Target, a bacterial metal-sulfur cluster assembly factor: MLTREVVVEALEDCYDPEIPVNIVDLGLVYDVRLDGTKVEVDFTLTAPGCGMAYVIRDDIHAKLSAIEGVSDVVVNIVWEPAWTPDRMSENARKALGFG

Starting antibody Fv, with VH and VL each numbered sequentially: VH: EVHLQQSGPELVKPGASVKMSCKTSGYNIQFWTIHWMKQSHGKSLEWIGGIKIRNGETTYNQKFKVRATLTVGRSSSTAYMDLRSLTSEDSAVYYCVRSIVFIGDLFDVWGAGTTVTVSS VL: DIVLTQSPGSLTVSLGQRATISCRASESLLSYGINRLHWYQQKPGQSPKLLIYRASHLFFGIPARFNGSGSGTDFALTINPVEADDVATYFCQQDRSYPVTFGGGTKLEIK

This is the structural model for those sequences.
Amino acid sequence: MLTREVVVEALEDCYDPEIPVNIVDLGLVYDVRLDGTKVEVDFTLTAPGCGMAYVIRDDIHAKLSAIEGVSDVVVNIVWEPAWTPDRMSENARKALGFG
Amino acid sequence: EVHLQQSGPELVKPGASVKMSCKTSGYNIQFWTIHWMKQSHGKSLEWIGGIKIRNGETTYNQKFKVRATLTVGRSSSTAYMDLRSLTSEDSAVYYCVRSIVFIGDLFDVWGAGTTVTVSS
Amino acid sequence: DIVLTQSPGSLTVSLGQRATISCRASESLLSYGINRLHWYQQKPGQSPKLLIYRASHLFFGIPARFNGSGSGTDFALTINPVEADDVATYFCQQDRSYPVTFGGGTKLEIK
């Protein structure tokens, strides 16, 4: 069954190749929308203008497309609001010794 | 535990050089930049420069670039600053400080400082 | 170089009162929607400690009586209520452009 939880679990396997924390723990995933078998994700970057945007988008798209029951995947890069370190999960902060 | 351990105080004569150390400990140190700050007694902080642990890439304040050299010993996880041609105006506390590359140059962990005294 | 001008240079307040410290930048610190201005506390004989990052975000473990505000060129650190433990010098710092620069500091004392 396709659920938000299944989608989030798949996103926890996605990384910025230069950052040792998955995109969910970094707080880069702003929204996940399900419409039947269609999945839409809004994500951002730690800094605007980074060349990694398309690498991360393509990784998200591939991983979500592999989920049983998914027929369509839309992945949007968003810039508002700007990412801040306080969006990181407790696990991410501890892994970096931040706070 | 994230920690920066700085070398002990230095008493030197004018014209001498000093090399200070900053031993890093923690997690994911390859994503750290180690910065060096000068604070003269009763004054504000001046940024000298920074060095990325991952690749040794440096950025210097032009004010200090001629006399300061930042290096890193990867096997020892230790950052160094060599400050040359010292004068009495170099008497100060020197801090090493951590930032995380993808967050920016905000300084969340500070060493205790190394006091340098330049006297004739 | 971006100059950060703090005012006042020193400030004396009574316990329980509000203290406000100003930091003005010589050019905008706003970059891609982010205010690149941070606040530090330095108690006598100690290393500085991060209080507020990106103008208004409270660093982990810092009491909620510390508050950062402002945008662009004009920023403030507010302490309310002031407690005895707050006797220190406070610095603003920018990372908008190199070289990284600090304000001249504001010394907080309690009457």

Every structure and outcome here reflects a computed view of the interface, not a laboratory measurement.

## Trial 1: VH Y27V + VL H57Y + VL F60P

In the starting design, the first parent, VH Y27 grazed target K94 and A95, VL H57 lay against target T84, and VL F60 met target R93 and G99. The three replacements were flagged as probably binding far more loosely and were dropped. No reliable pose emerged, so contacts could not show which was responsible.

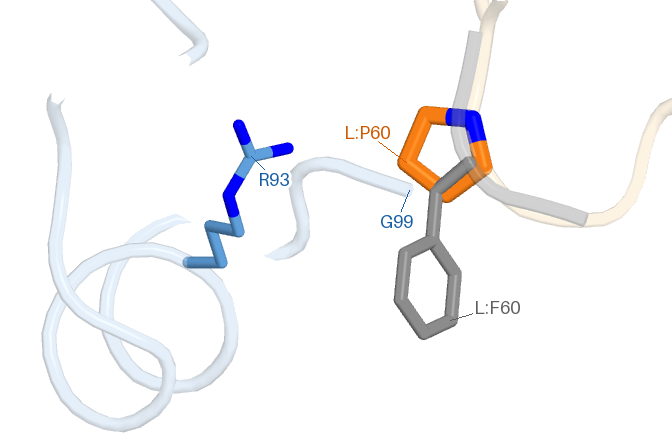
VL F60P, with the old side chain in gray, the new one in orange, and target R93 and G99 in blue. The close-ups each come from a single predicted structure, whose polar contacts are dashed; the discussion ignores those that don't recur across predictions.

## Trial 2: VH F31L

VH F31, in CDR-H1, rested on target E18 and P20. Leucine gave a better predicted binder, which became the parent. It kept only the P20 contact, while VH N28 lost that proline and VH F102 reached target W83. The smaller side chain may have let the neighboring loops settle more favorably.

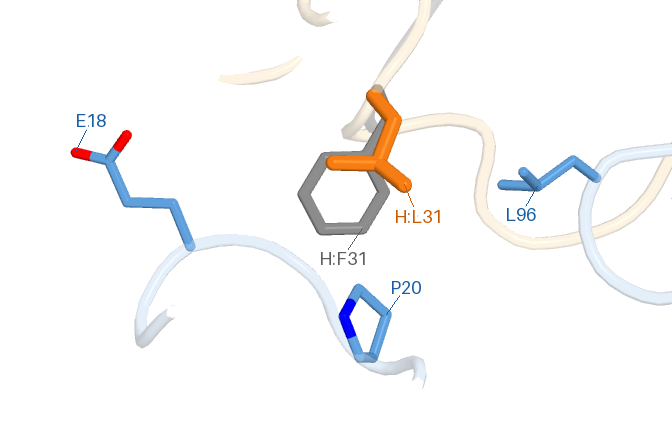
VH F31L beside target E18, P20 and L96.

## Trial 3: VH Y27R

Arginine replaced the CDR-H1 tyrosine that brushed target K94 and A95. The mutant was expected to bind far less avidly than the parent and was discarded. It could not be placed with confidence. Since the tyrosine made so little contact, its ring may instead have supported the loop's shape.

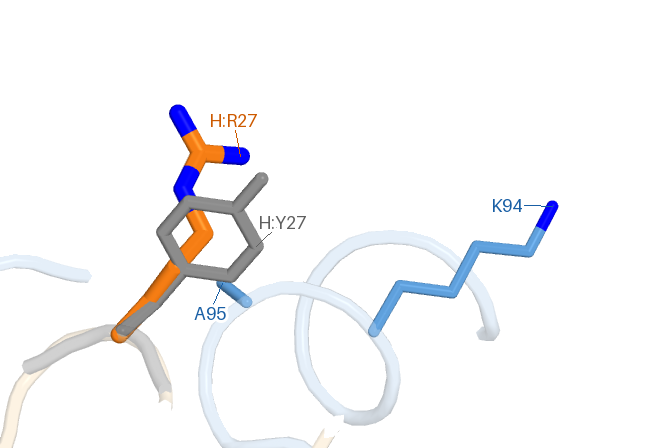
VH Y27R laid onto the parent's pose, near target K94 and A95.

## Trial 4: VL F60W

VL F60, in CDR-L2, touched target D86, R93, F98 and G99. Predicted affinity was about maintained with tryptophan, and the parent stayed. The larger ring traded target G99 for P85, while VH L106 lost target F98 and VL F59 lost target G99. Gain and losses may have canceled.

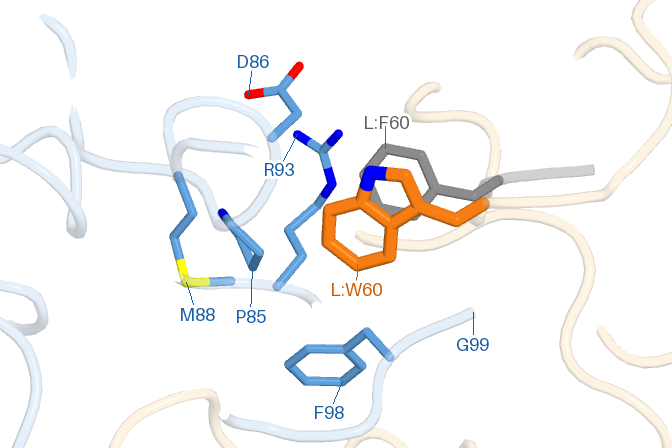
VL F60W among target P85, D86, R93, F98 and G99.

## Trial 5: VL R54L + VL F60W

VL R54, in CDR-L2, hydrogen-bonded to the backbone of target W83, and VL F60 covered target D86, R93, F98 and G99. The pair was predicted to bind more tightly and became the parent. VL L54 packed against target T84, VL W60 kept the phenylalanine's partners, VH F102 gained target M88, and VH I103 lost target W83. Tryptophan alone had been neutral, which pointed to leucine, perhaps because a compact nonpolar side chain is easier to bury here than a charge.

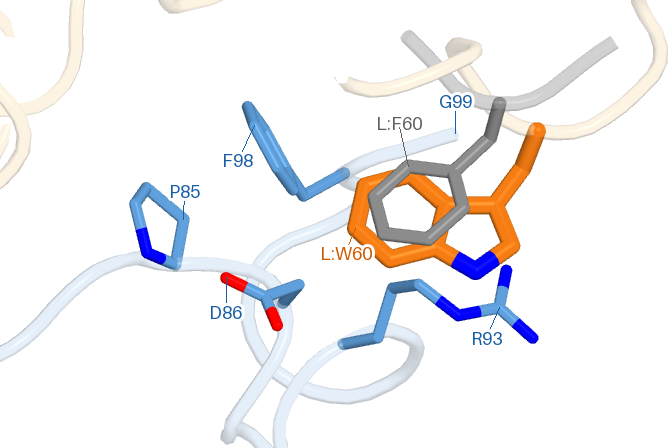
VL F60W with target P85, D86, R93, F98 and G99.

## Trial 6: VL Y53L + VL L54M + VL F59W

Framework residue VL Y53 sat on target P85, VL L54 on target T84, and VL F59 on target F98 and G99. The replacements made a far worse binder in the prediction and were not kept. VL L53 still met target P85, VL M54 spanned target T84 and P85, and VL W59 held target F98. With so much preserved, the contacts did not explain the size of the loss.

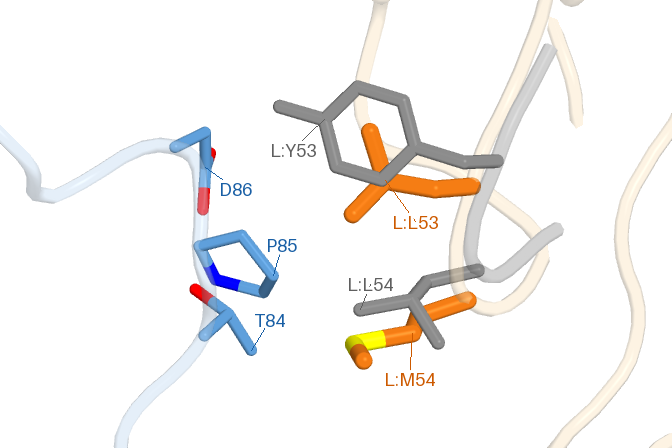
VL Y53L + VL L54M beside target T84, P85 and D86.

## Trial 7: VH N28F + VH L106M + VL Y32D

VH N28 in CDR-H1 hydrogen-bonded to the backbone of target A95, VH L106 in CDR-H3 touched target F98, and VL Y32 in CDR-L1 lay on target P48. The mutant was expected to bind more avidly and became the parent.

VH F28 bridged target P20 and A95, VH M106 stayed on target F98, and VL D32 only skimmed target P48 and A82. Among other shifts, VH I100 gained target L96 and VH I103 regained target W83. An aromatic ring plausibly suited the nonpolar proline and alanine, but no replacement was tested alone.

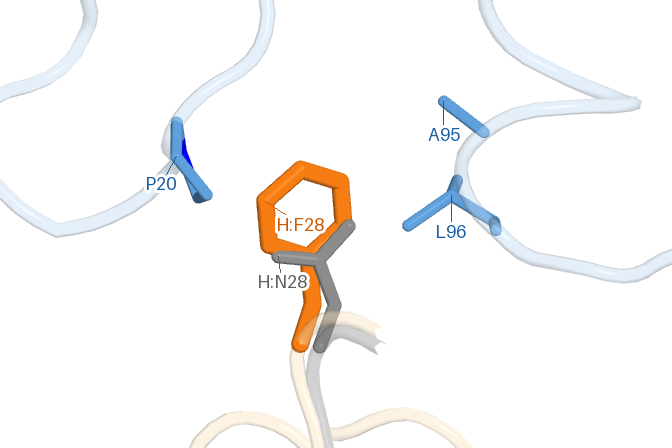
VH N28F beside target P20, A95 and L96.

## Trial 8: VL F59K

VL F59, in CDR-L2, leaned on target F98. With lysine there, computed affinity decreased, and the parent stayed. Lysine kept the contact and added a hydrogen bond to that residue's backbone, but other binder residues lost contacts with target W83, P85 and L96. The bond apparently could not make up for aromatic packing.

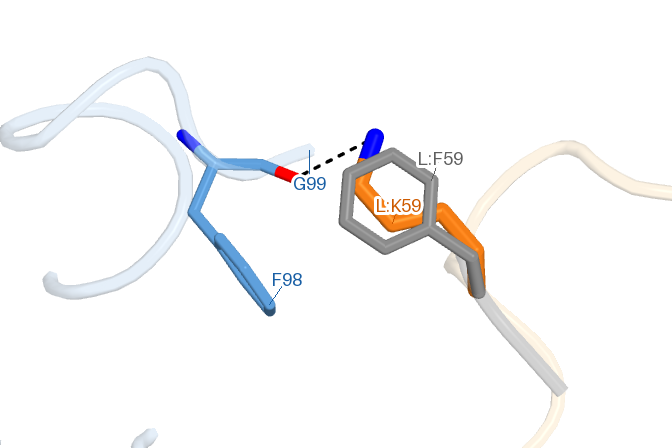
VL F59K next to target F98 and G99.

## Trial 9: VH E57G + VL D95E + VL V100I

VH E57 in CDR-H2 and VL D95 and V100 in CDR-L3 had no lasting target contact. The variant was modelled as roughly indistinguishable from the parent and was set aside. The new residues also stayed off the target, which likely explained their small effect.

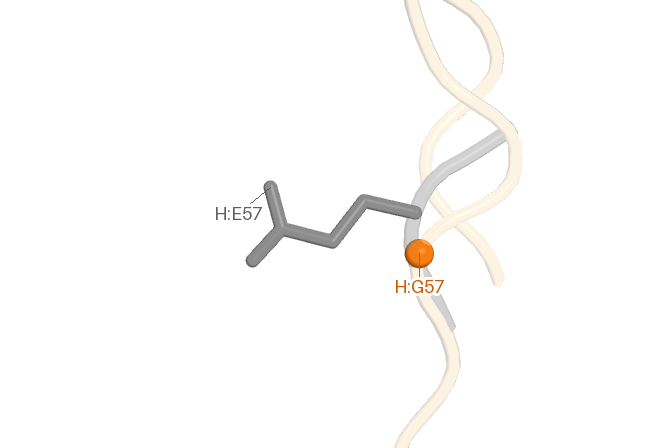
VH E57G, with no target residue close enough to draw.

## Trial 10: VH F28N + VH I29V + VL W60F

VH F28 lay across target P20 and A95, VH I29 had no regular target partner, and VL W60 touched target P85, R93 and F98. The result was a worse predicted binder, which was dropped. VH N28 recovered its backbone bond to target A95 without the ring's packing, VH V29 stayed clear, and VL F60 missed target P85. Reduced packing on either proline may have contributed.

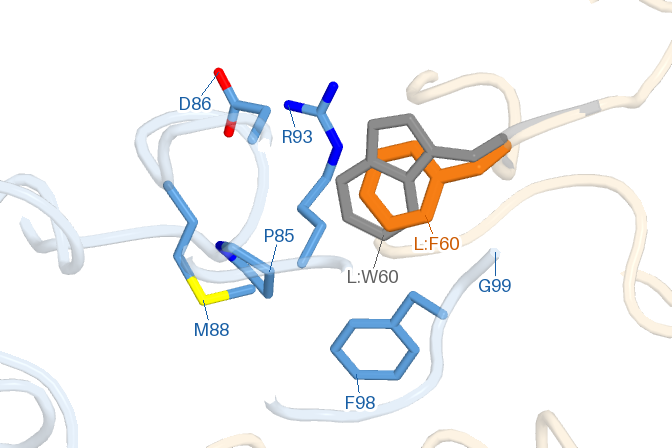
VL W60F among target P85, R93 and F98.

## Trial 11: VH K52E + VH R54K

In CDR-H2, VH K52 made no consistent target contact, while VH R54 hydrogen-bonded to the backbone of target E18. The mutant was expected to bind much as the parent did and was not adopted. Neither new residue held the target steadily, suggesting that the bond was dispensable.

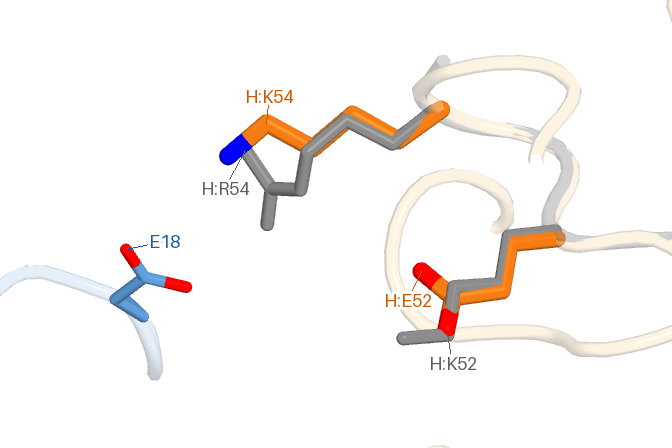
VH K52E + VH R54K near target E18.

## Trial 12: VH R54K

VH R54, with its backbone bond to target E18, was replaced alone. Predicted affinity held about level, and the parent remained. Lysine formed a salt bridge with the same glutamate, apparently exchanging one polar contact for another of similar worth.

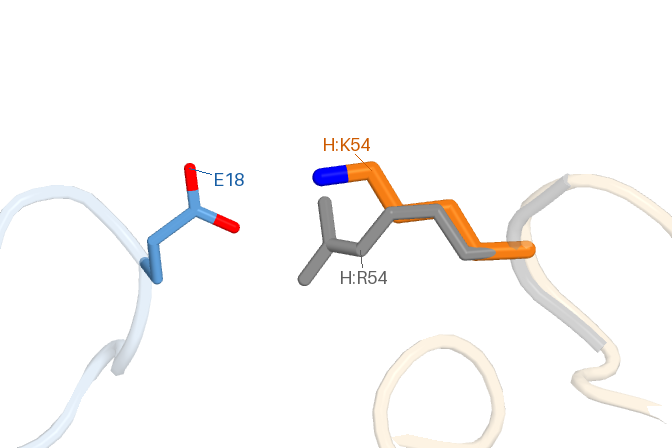
VH R54K beside target E18.

## Trial 13: VL L54R

VL L54, now resting on target T84 and P85, was returned to arginine. The reversion was flagged as probably binding far more loosely than the parent and was rejected. Arginine regained its backbone bond to target W83 and kept P85, but both it and VL I34 lost target T84, and VL H57 lost target D86. This isolated replacement supported the inference that nonpolar packing suits this stretch better than a charged hydrogen-bond donor.

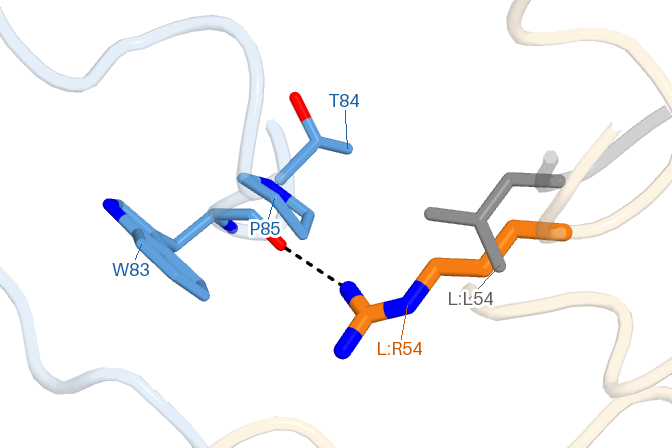
VL L54R beside target W83, T84 and P85.

## Trial 14: VH R54K + VL V100I

VH R54 bonded to the backbone of target E18, while VL V100 had no stable target contact. The pair brought no clear change in predicted binding and was not kept. Lysine again formed the salt bridge and isoleucine stayed off the target, consistent with their earlier neutral results.

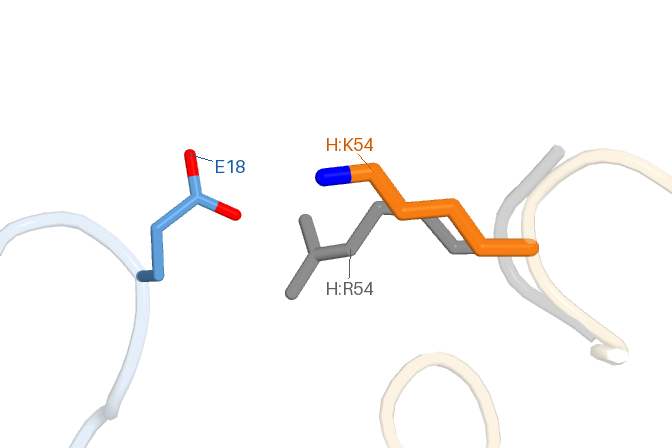
VH R54K with target E18.

## Trial 15: VL D32Y + VL W60F

VL D32 lightly touched target P48 and A82, and VL W60 covered target P85, R93 and F98. The double reversion was expected to bind less avidly than the parent and was dropped. Tyrosine restored packing on target P48, while phenylalanine gave up target P85. Trial 10 shared VL W60F, hinting that tryptophan mattered in this parent, although its only solo test, in an earlier one, had been neutral.

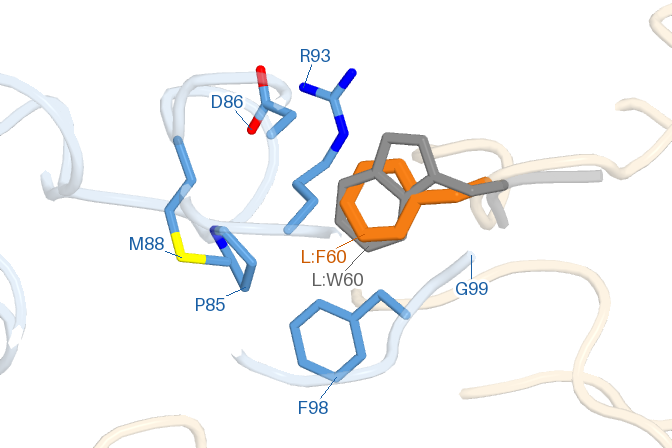
VL W60F near target P85, R93 and F98.

## Trial 16: VH K52E + VH R54K + VH E57G

Of these CDR-H2 residues, only VH R54 engaged the target, through the backbone of E18. Modelled affinity was essentially maintained, and the parent stayed. VH K54 merely grazed target E18 and the other two remained unengaged, again suggesting that these positions contributed little.

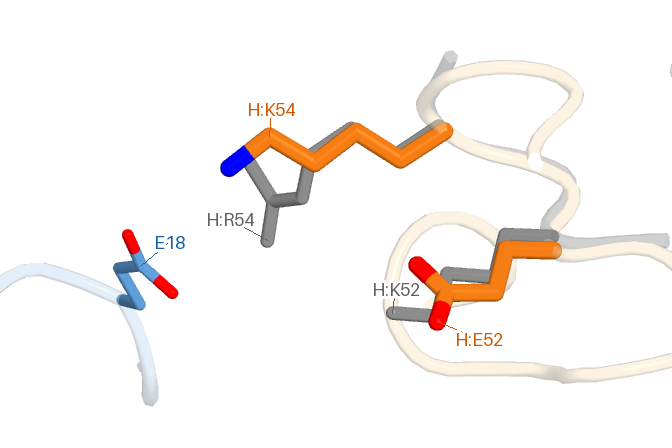
VH K52E + VH R54K beside target E18.

## Trial 17: VH Y27V + VH R98Q + VH D108W

VH Y27 brushed target A95. In CDR-H3, VH R98 hydrogen-bonded to the backbone of target L96 and G97, and VH D108 touched target F98. The variant was predicted to bind far more loosely than the parent and was discarded.

Glutamine lost both bonds. VH W108 bonded to the backbone of target G97 and packed against F98, but VH I100 lost target F98 and VH I103 lost target W83. The missing arginine, crowding by tryptophan and removal of VH Y27 were all plausible causes.

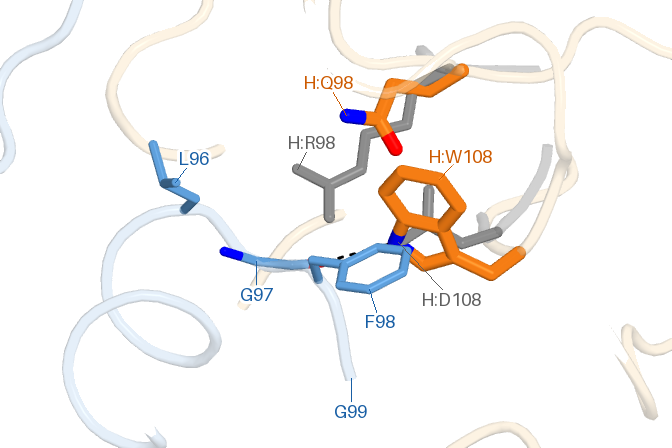
VH R98Q + VH D108W along target L96, G97, F98 and G99.

## Trial 18: VH F28H + VL I34R + VL Y53H

VH F28 met target P20 and A95, and VL I34 in CDR-L1 met target A82 and T84. VL Y53 lay on target P85 and bonded to the backbone of target D86. The replacements gave a far worse predicted binder and were not kept. There was no dependable pose to inspect, though adding polarity at these packing sites may have been costly.

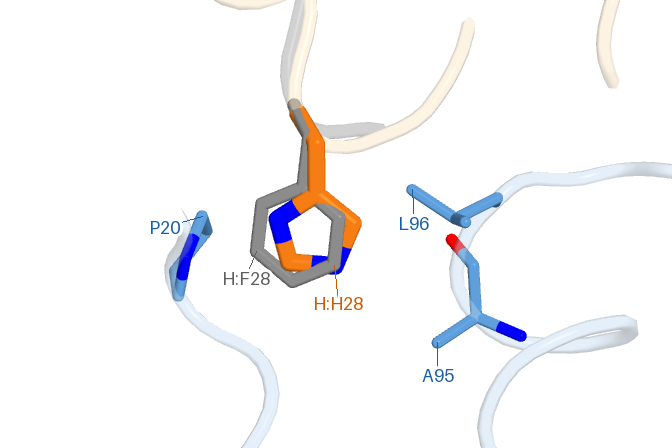
VH F28H laid onto the parent's pose, near target P20, A95 and L96.

## The best design and what the target favors

The parent established in trial 7 was the overall best and was predicted to bind far better than the start. It carried VH N28F + VH F31L + VH L106M + VL Y32D + VL R54L + VL F60W.

Final sequence: VH: EVHLQQSGPELVKPGASVKMSCKTSGYFIQLWTIHWMKQSHGKSLEWIGGIKIRNGETTYNQKFKVRATLTVGRSSSTAYMDLRSLTSEDSAVYYCVRSIVFIGDMFDVWGAGTTVTVSS VL: DIVLTQSPGSLTVSLGQRATISCRASESLLSDGINRLHWYQQKPGQSPKLLIYLASHLFWGIPARFNGSGSGTDFALTINPVEADDVATYFCQQDRSYPVTFGGGTKLEIK

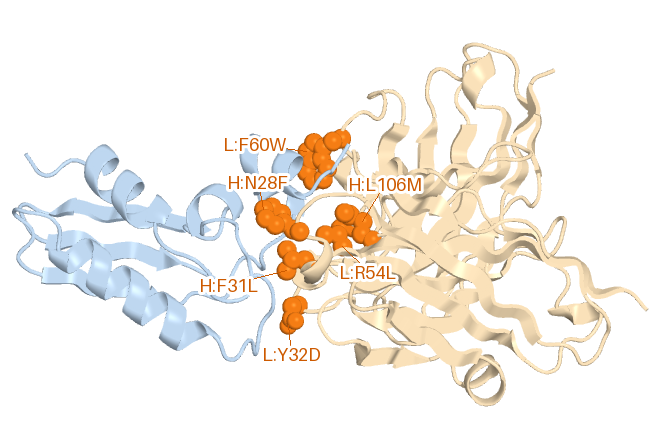
The final complex, with the target in pale blue, the binder in pale orange and side chains that differ from the start as orange spheres.

The predictions favored a largely nonpolar interface. Target F98 was surrounded by VH I100, I103, M106 and D108 and by VL F59 and W60, while VH F102 reached target I19, L26, T46, W83 and L96. VH I100, F102 and I103 were never varied, so the case for hydrophobic residues there rested on contacts alone.

The clearest preferences were leucine over arginine at VL 54, facing target T84 and P85, leucine over phenylalanine at VH 31, facing target P20, and phenylalanine over lysine at VL 59. Combined replacements gave less certain support to phenylalanine at VH 28, tryptophan at VL 60, isoleucine at VL 34, and the backbone-binding VH R98 and VL Y53.

The predictions argued against replacing VH Y27 despite its slight contact, and against trading nonpolar packing in CDR-L2 for a charged side chain, even one that gained a hydrogen bond. The replacements tried in CDR-H2 and CDR-L3 were tolerated but offered no predicted gain.